Side-chain choices in a minibinder for UPF0225 protein CF8_3147

How can a helical binder fit a surface where nonpolar side chains lie close to charges of both signs? This site on UPF0225 protein CF8_3147, from Actinomycetes, combines valine-bearing strands with a loop containing prolines, arginines and aspartates. Covering such a surface displaces water from oily and polar groups alike.

Target sequence: MFTRDCPCGSASTYDSCCGPLHRGTALATTPEQLMRSRFAAYAVGETDYVFRTWHPRTRPDDLAPEPGLTWTRLEVLDATGDEVEFVAHYDSPSGVGSLHERSVFAQRGGRWVYVGVAPQSGERSVRQ

Starting binder, 63 residues: NPDFLSQFFKMGESPRFRRRVARKLKRRLRNKGRKPEEVDKMSNEEFYRLYQELLRDVLEEER

Predicted structure:
């Protein structure tokens, strides 16, 4: 039970921040809120929430957690338009690591969903 | 670009990620008249490129 800080890095408790989104009593209203709520879902094991908030055409076939991996901290670097850039930190059997991603989001039926890694920033040109 | 390859390898370091999205990419190839088995033989670079094409198509459709 997360009665203190929400894993997403907000100043609020889990039950007042991401909990309602995970329980289905509220919807994310921005790409940043969705990104934070999805990170929190990975951190607390709310796999159905991760599945429900992923665009069906880009969603993996299954979302089983990576064995031994624990998501520990989220840093949001930029939240502009339909994109959010962040660093997500984790512990794993092979040591401490991080994922740096610029994610892109879309709305479907009035709900924000995750689409994938933005095809732009940091991407190397295939033609040189 | 090291940042691009580092990001790609982090996404693709899990054999589960590659396996999880392979069916989506196979369906995409089938719809284009190519053999879906090509996904199983692709380099990481080709796999990532095909996945990014899928993402771009989805984003265009949602505009």
């Amino acid at each position: 039970m997360f009665t203190r800080d929400c894993p997403c890095g907000s100043a609020s408790t889990y039950d007042s921040c991401c909990g309602p989104l995970h329980r289905g009593t509220a919807l994310a209203t921005t790409p940043e809120q969705l990104m934070r709520s999805r990170f929190a879902a990975y951190a607390v094991g709310e796999t159905d929430y991760v599945f429900r908030t992923w665009h069906p055409r880009t969603r993996p076939d299954d979302l089983a957690p990576e064995p031994g991996l624990t998501w520990t901290r989220l840093e949001v670097l930029d939240a502009t338009g339909d994109e959010v850039e962040f660093v997500a930190h984790y512990d794993s059997p092979s040591g401490v690591g991080s994922l740096h991603e610029r994610s892109v989001f879309a709305q479907r039926g009035g709900r924000w969903v995750y689409v994938g890694v933005a095809p732009q920033s940091g991407e190397r040109s295939v033609r040189q | 670009n090291p940042d691009f390859l580092s990001q790609f390898f982090k996404m693709g370091e899990s054999p589960r990620f590659r396996r999880r999205v392979a069916r989506k990419l196979k369906r995409r190839l089938r719809n284009k008249g190519r053999k879906p088995e090509e996904v199983d033989k692709m380099s990481n670079e080709e796999f990532y490129r095909l996945y990014q094409e899928l993402l771009r198509d989805v984003l265009e459709e949602e505009r």

All structures and binding changes described here come from computer prediction, with nothing measured at the bench. Each mutant is made from and compared with the baseline, meaning the best design so far, and a mutation is carried forward only if it improves on that baseline.

Binder V58, in helix 3, rests against target H55, R57, T58 and V115. Is the predicted effect of V to Y at position 58 on affinity enhancing, neutral or detrimental?

Result: Strongly detrimental, and the baseline stays. The mutant cannot be placed reliably on the target. Tyrosine is probably too large for the space that valine fills between loop and strand.

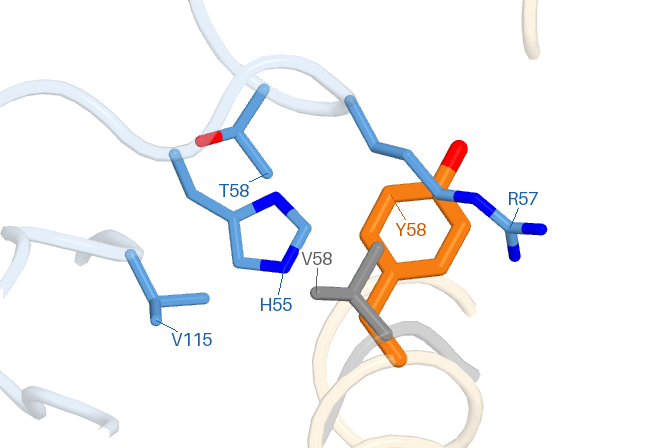
V to Y at position 58, with the old side chain gray, the new one orange, and target H55, R57, T58 and V115 blue. These views use one predicted model apiece and draw its polar contacts as dashes; the text follows the consensus of the predictions, so the two can differ.

Binder L54, in helix 3, only grazes target R57. Is L to G at position 54 expected to let the binder engage the target more strongly?

Result: No, much less strongly, and no dependable binding mode emerges. So slight a contact hardly explains the loss. Glycine may destabilize the helix and remove nonpolar bulk that supports the binder's fold.

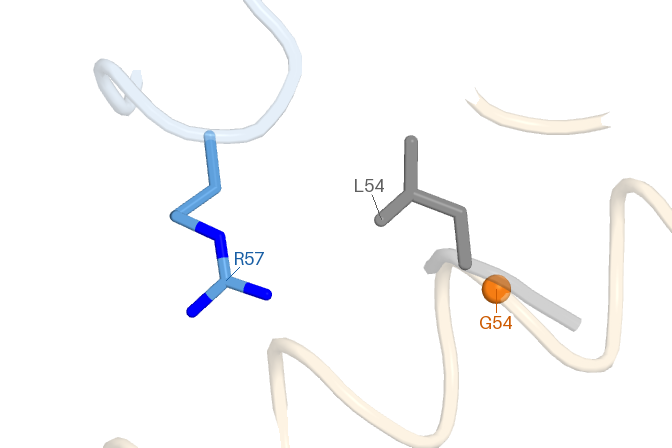
L to G at position 54, beside target R57.

Good or bad for predicted binding: V to W at position 58, replacing the valine that meets target H55, R57, T58 and V115?

Result: Very bad. The binder's placement becomes uncertain, and valine stays. Tryptophan is bulkier still than tyrosine, which supports the idea that this spot has little room.

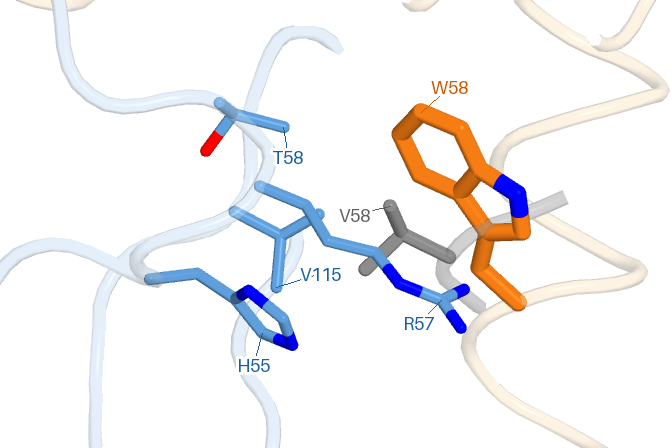
V to W at position 58, among target H55, R57, T58 and V115.

Binder R23, in helix 1, forms a salt bridge with target D61. Is R to K at position 23 enhancing, neutral or detrimental for computed affinity?

Result: Neutral, so arginine stays. The binder shifts, and K23 finds no lasting partner on the target despite keeping the positive charge. This particular salt bridge appears to be dispensable.

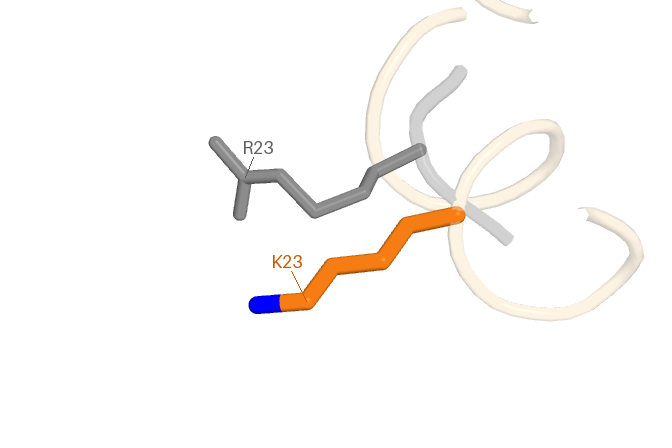
R to K at position 23, with the old binder laid onto the new pose and no target residue near enough to draw.

Binder R56, in helix 3, lies against target P119. Will R to F at position 56 strengthen the modelled interaction?

Result: No, it weakens it, and the new contacts cannot be assigned with confidence. Aromatic rings often pair well with proline, but this position may be better served by a flexible chain with a water-friendly tip.

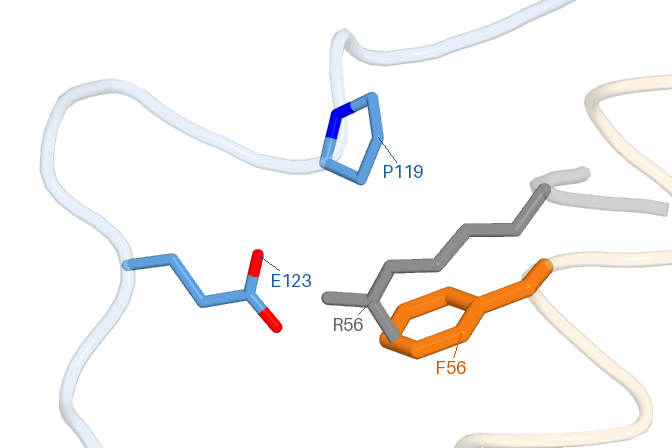
R to F at position 56, overlaid on the baseline pose near target P119 and E123.

Good or bad for predicted binding: L to D at position 54, where leucine lightly brushes target R57?

Result: Very bad. The complex is too uncertain to show whether aspartate pairs with the arginine. Like glycine, aspartate forms helices less readily than leucine and lacks its nonpolar surface, so both losses may share a cause.

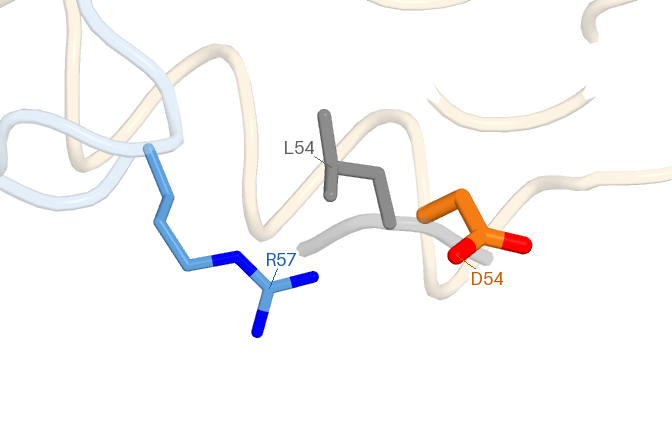
L to D at position 54, overlaid on the baseline pose beside target R57.

Binder R20, in helix 1, touches target P60 and D62, forms a salt bridge with D62, and hydrogen bonds to the backbone of A64. Its own backbone bonds to that of target D61. Is R to N at position 20 enhancing, neutral or detrimental for predicted affinity?

Result: Neutral, leaving the baseline unchanged. In a shifted pose, N20 touches P60 and hydrogen bonds to the D61 backbone, while binder E13 gains contact with target E66. The rearrangement may offset the lost arginine interactions.

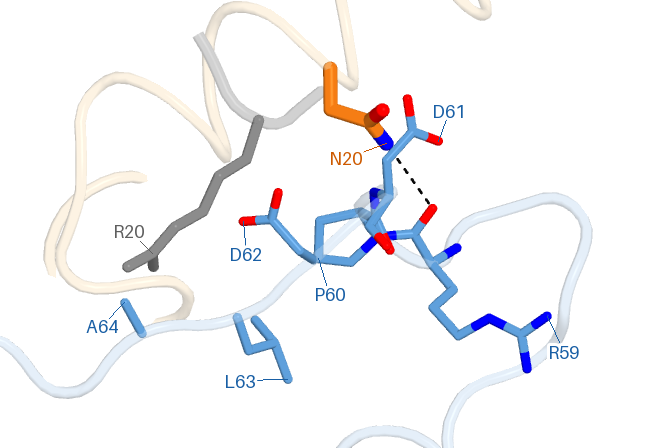
R to N at position 20, along the target stretch from R59 to A64.

Is R to M at position 20, replacing the same arginine beside target P60, D61, D62 and A64, expected to make the binder engage more strongly?

Result: No, about as strongly. The binder moves and M20 retains only the P60 contact. Binder E61 settles against target R57, while binder K24 loses its hydrogen bond to the backbone of target P56. Covering the proline may be enough at position 20.

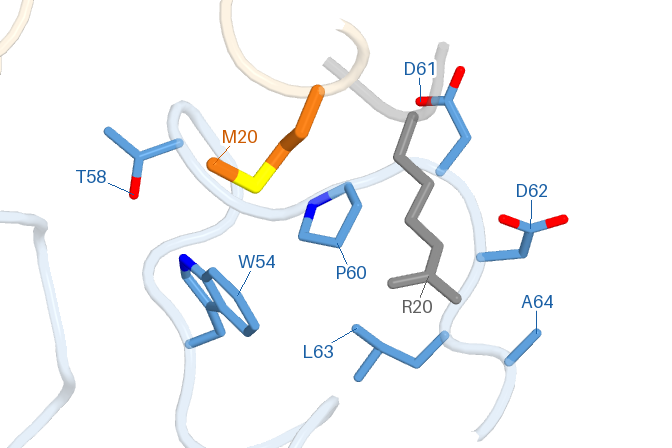
R to M at position 20, with target residues including P60, D61, D62 and A64.

Binder E62, in helix 3, contacts target H55, A106 and R108, with a hydrogen bond to H55 and a salt bridge to R108. Good or bad for computed binding: E to Q at position 62?

Result: Neither good nor bad, so glutamate stays. The pose changes and Q62 touches only A106. Binder K24 loses its bond to target P56, and binder V58 loses contact with target V115. The contacts do not explain why this costs so little, though a neutral polar group seems acceptable here.

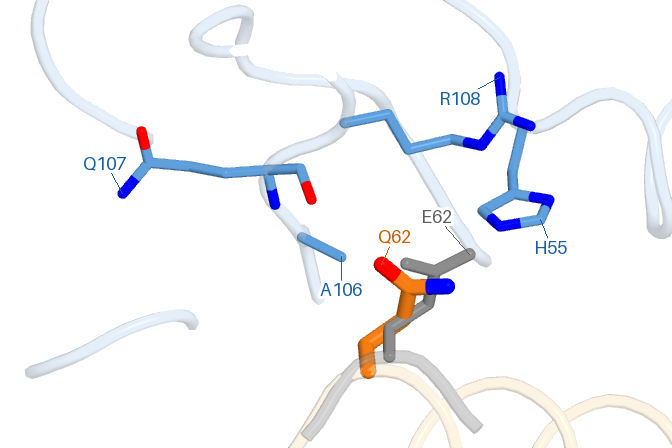
E to Q at position 62, near target H55, A106, Q107 and R108.

Binder L55, in helix 3, sits against target T58, V115 and G116. How would you classify the predicted effect of L to Y at position 55 on affinity: enhancing, neutral or detrimental?

Result: Detrimental. No trustworthy arrangement of the two chains is found. A long, rigid ring with a polar tip probably fits poorly so close to the target strand.

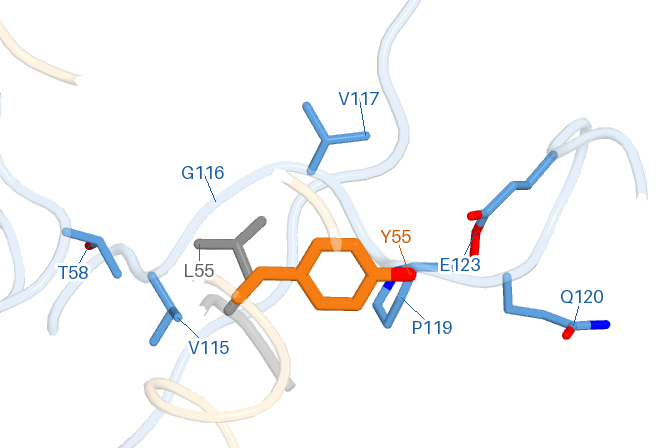
L to Y at position 55, overlaid on the baseline pose with target residues including T58, V115, G116 and P119.

Will V to N at position 58, in the spot bordered by target H55, R57, T58 and V115, let the modelled binder engage more strongly?

Result: No, far less strongly, and its position on the target is unresolved. Asparagine is close to valine in size, so bulk cannot be the whole story. Together with the aromatic mutants, this suggests a need for a side chain both compact and nonpolar.

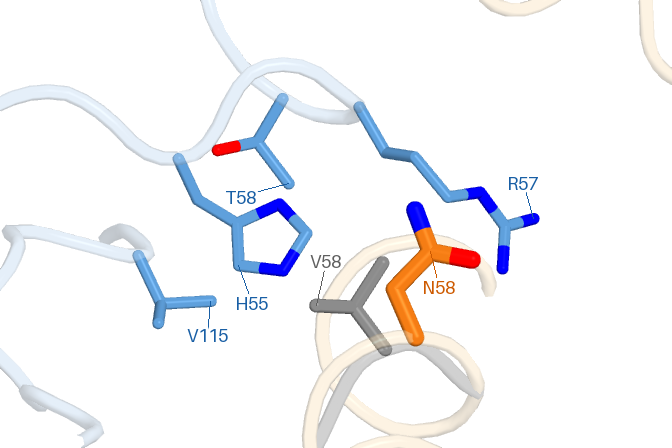
V to N at position 58, overlaid on the baseline pose among target H55, R57, T58 and V115.

Good or bad for predicted binding: R to F at position 20, where arginine reaches target P60, D61, D62 and A64?

Result: Neither, and arginine is retained. The binder repositions, with F20 against target T58, R59 and P60, and binder L55 gains contact with target V117. Every side chain tried at position 20 keeps the P60 contact, which may matter more than charge.

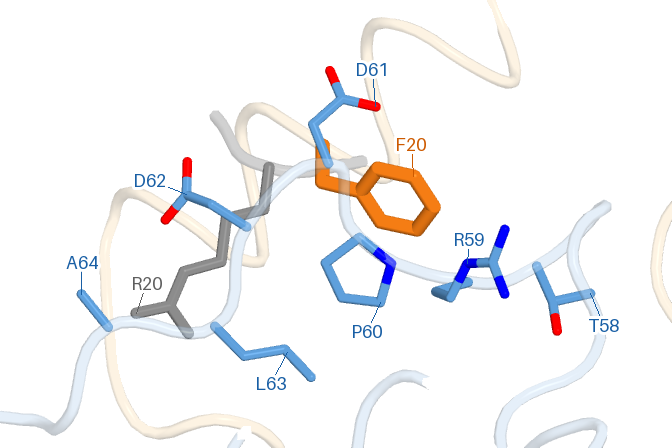
R to F at position 20, along the target stretch from T58 to A64.

Is L to D at position 55, replacing the leucine that covers target T58, V115 and G116, enhancing, neutral or detrimental for computed affinity?

Result: Strongly detrimental, with no reliable pose to inspect. Burying a carboxylate against this largely nonpolar patch would strip it of water without offering a countercharge, a likely reason for the loss.

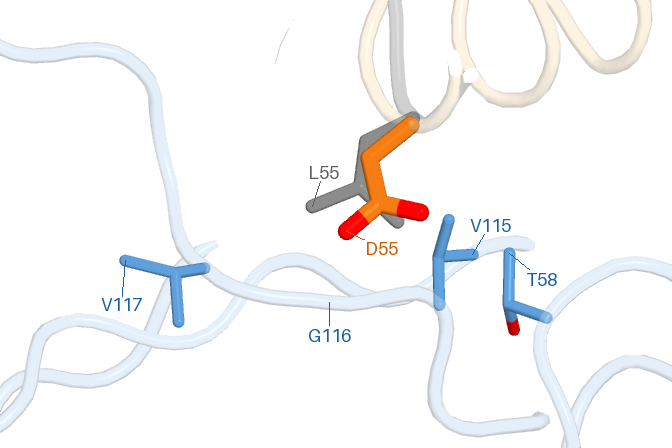
L to D at position 55, facing target T58, V115, G116 and V117.

Is E to I at position 62, replacing the glutamate that meets target H55, A106 and R108, expected to make the binder engage more strongly?

Result: No, less strongly, and the binding geometry is left in doubt. Since glutamine is tolerated, loss of charge alone is an unlikely cause. Isoleucine's lack of polarity or its branched shape may suit this spot poorly.

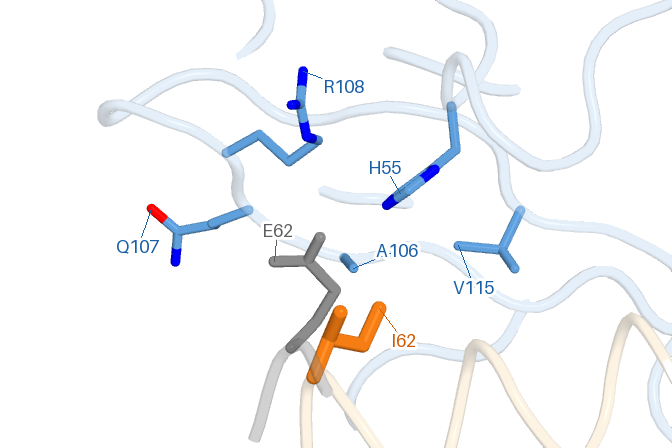
E to I at position 62, near target H55, A106, Q107, R108 and V115.

Binder N31, in helix 1, has no persistent contact with the target. Good or bad for predicted binding: N to K at position 31?

Result: Good, and this mutant becomes the baseline. K31 has no regular target partner either. Elsewhere, binder L54 now rests against target R57, and binder K24 loses its bond to the backbone of target P56. These contacts do not clearly explain the gain, but lysine favors helices more than asparagine does and may steady the binder.

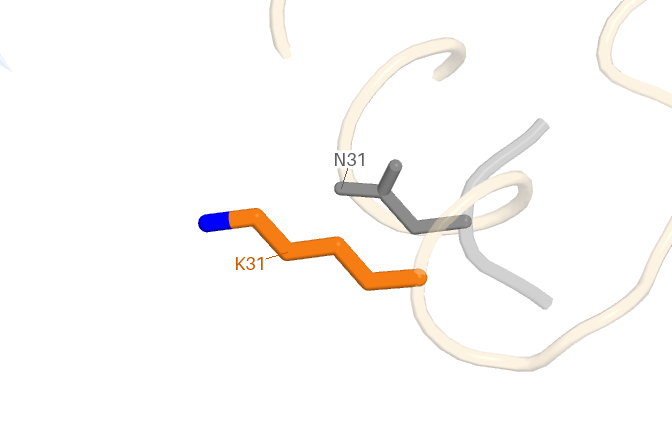
N to K at position 31, with no target residue near enough to draw.

Binder F17, in helix 1, lies against target W54 and P60. Is F to Y at position 17 enhancing, neutral or detrimental for predicted affinity?

Result: Strongly detrimental, so phenylalanine stays. The binder shifts and Y17 makes no consistent target contact. Binder R20 loses its backbone bond to target D61, while binder V21 and K24 part from target P60 and T58, respectively. The added hydroxyl probably cannot be accommodated at this nonpolar contact and displaces helix 1.

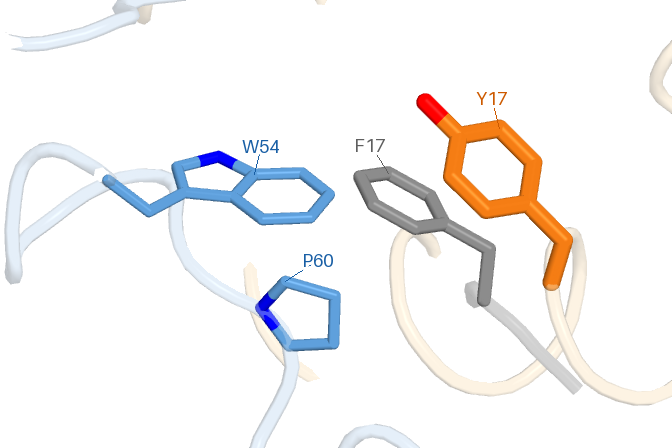
F to Y at position 17, beside target W54 and P60.

Will L to V at position 55, where leucine still meets target T58, V115 and G116, let the modelled binder engage more strongly?

Result: Yes, more strongly, and V55 joins K31 in the baseline. In an adjusted pose, V55 touches target V115 and P119. Binder M11 reaches target W71, and target T58 gains contact with binder L54 while losing it with binder K24. Unlike tyrosine or aspartate, valine is both small and nonpolar, which may let helix 3 seat better.

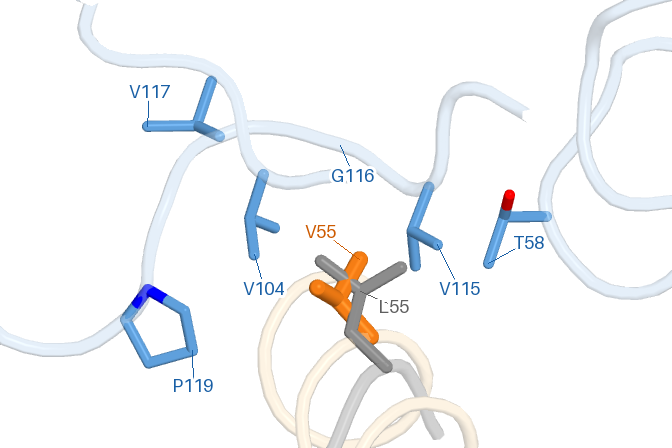
L to V at position 55, with target residues including T58, V115, G116 and P119.

Binder R28, in helix 1, sits close to target R57, which is also positively charged. Good or bad for computed binding: R to F at position 28?

Result: Good, and the mutation is carried forward. The binder shifts, with F28 only skimming R57. Binder K24 regains its hydrogen bond to the backbone of target P56. Relief of repulsion is a plausible but incomplete explanation, because like charges now approach elsewhere: binder K24 near target R59, and binder K31 near target R57.

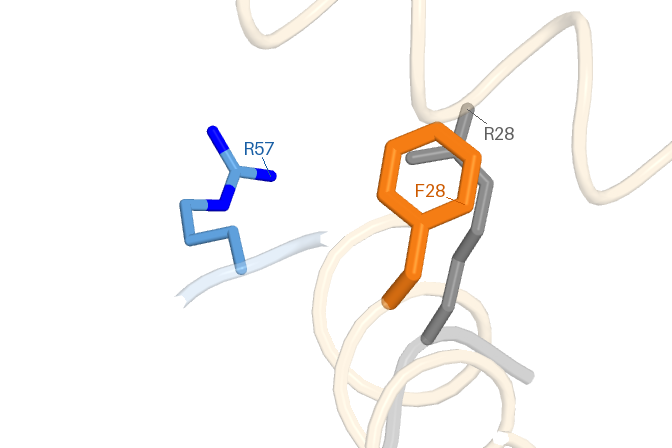
R to F at position 28, beside target R57.

The best design overall combines N to K at position 31, L to V at position 55 and R to F at position 28. It ranks far above the starting binder in predicted binding, and its interface is modelled with confidence.

Final sequence: NPDFLSQFFKMGESPRFRRRVARKLKRFLRKKGRKPEEVDKMSNEEFYRLYQELVRDVLEEER

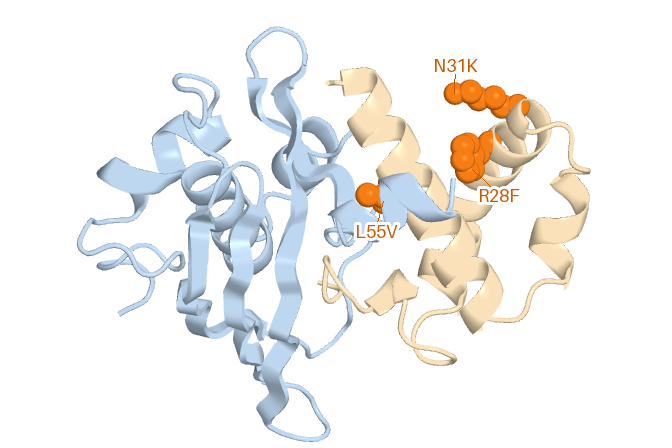
The final complex, with the target pale blue, the binder pale orange, and side chains that differ from the start shown as orange spheres.

For this target, the predictions favor a closely fitted nonpolar face on helix 3. Binder V55, V58 and L59 together cover target V104, V115 and P119 and meet the loop at H55 and R57. Valine is the best residue tried at both 55 and 58, where aromatic and polar replacements fare poorly. Alongside them, leucine is preferred to glycine or aspartate at 54, and arginine to phenylalanine at 56. On helix 1, the predictions favor phenylalanine at 17, without a hydroxyl, against target W54 and P60.

The surrounding polar positions appear more forgiving. Binder position 20 accepts varied side chains that still reach target P60, position 23 accepts lysine, and position 62 takes glutamate or glutamine but fares worse with isoleucine. Near target R57, the favored design has an uncharged phenylalanine at 28 and a helix-friendly lysine at 31, along with salt bridges from binder D57 and E61 whose contributions are untested. Above all, the predictions argue against adding bulk or polarity to the central nonpolar contacts, or placing helix-weakening residues beside them.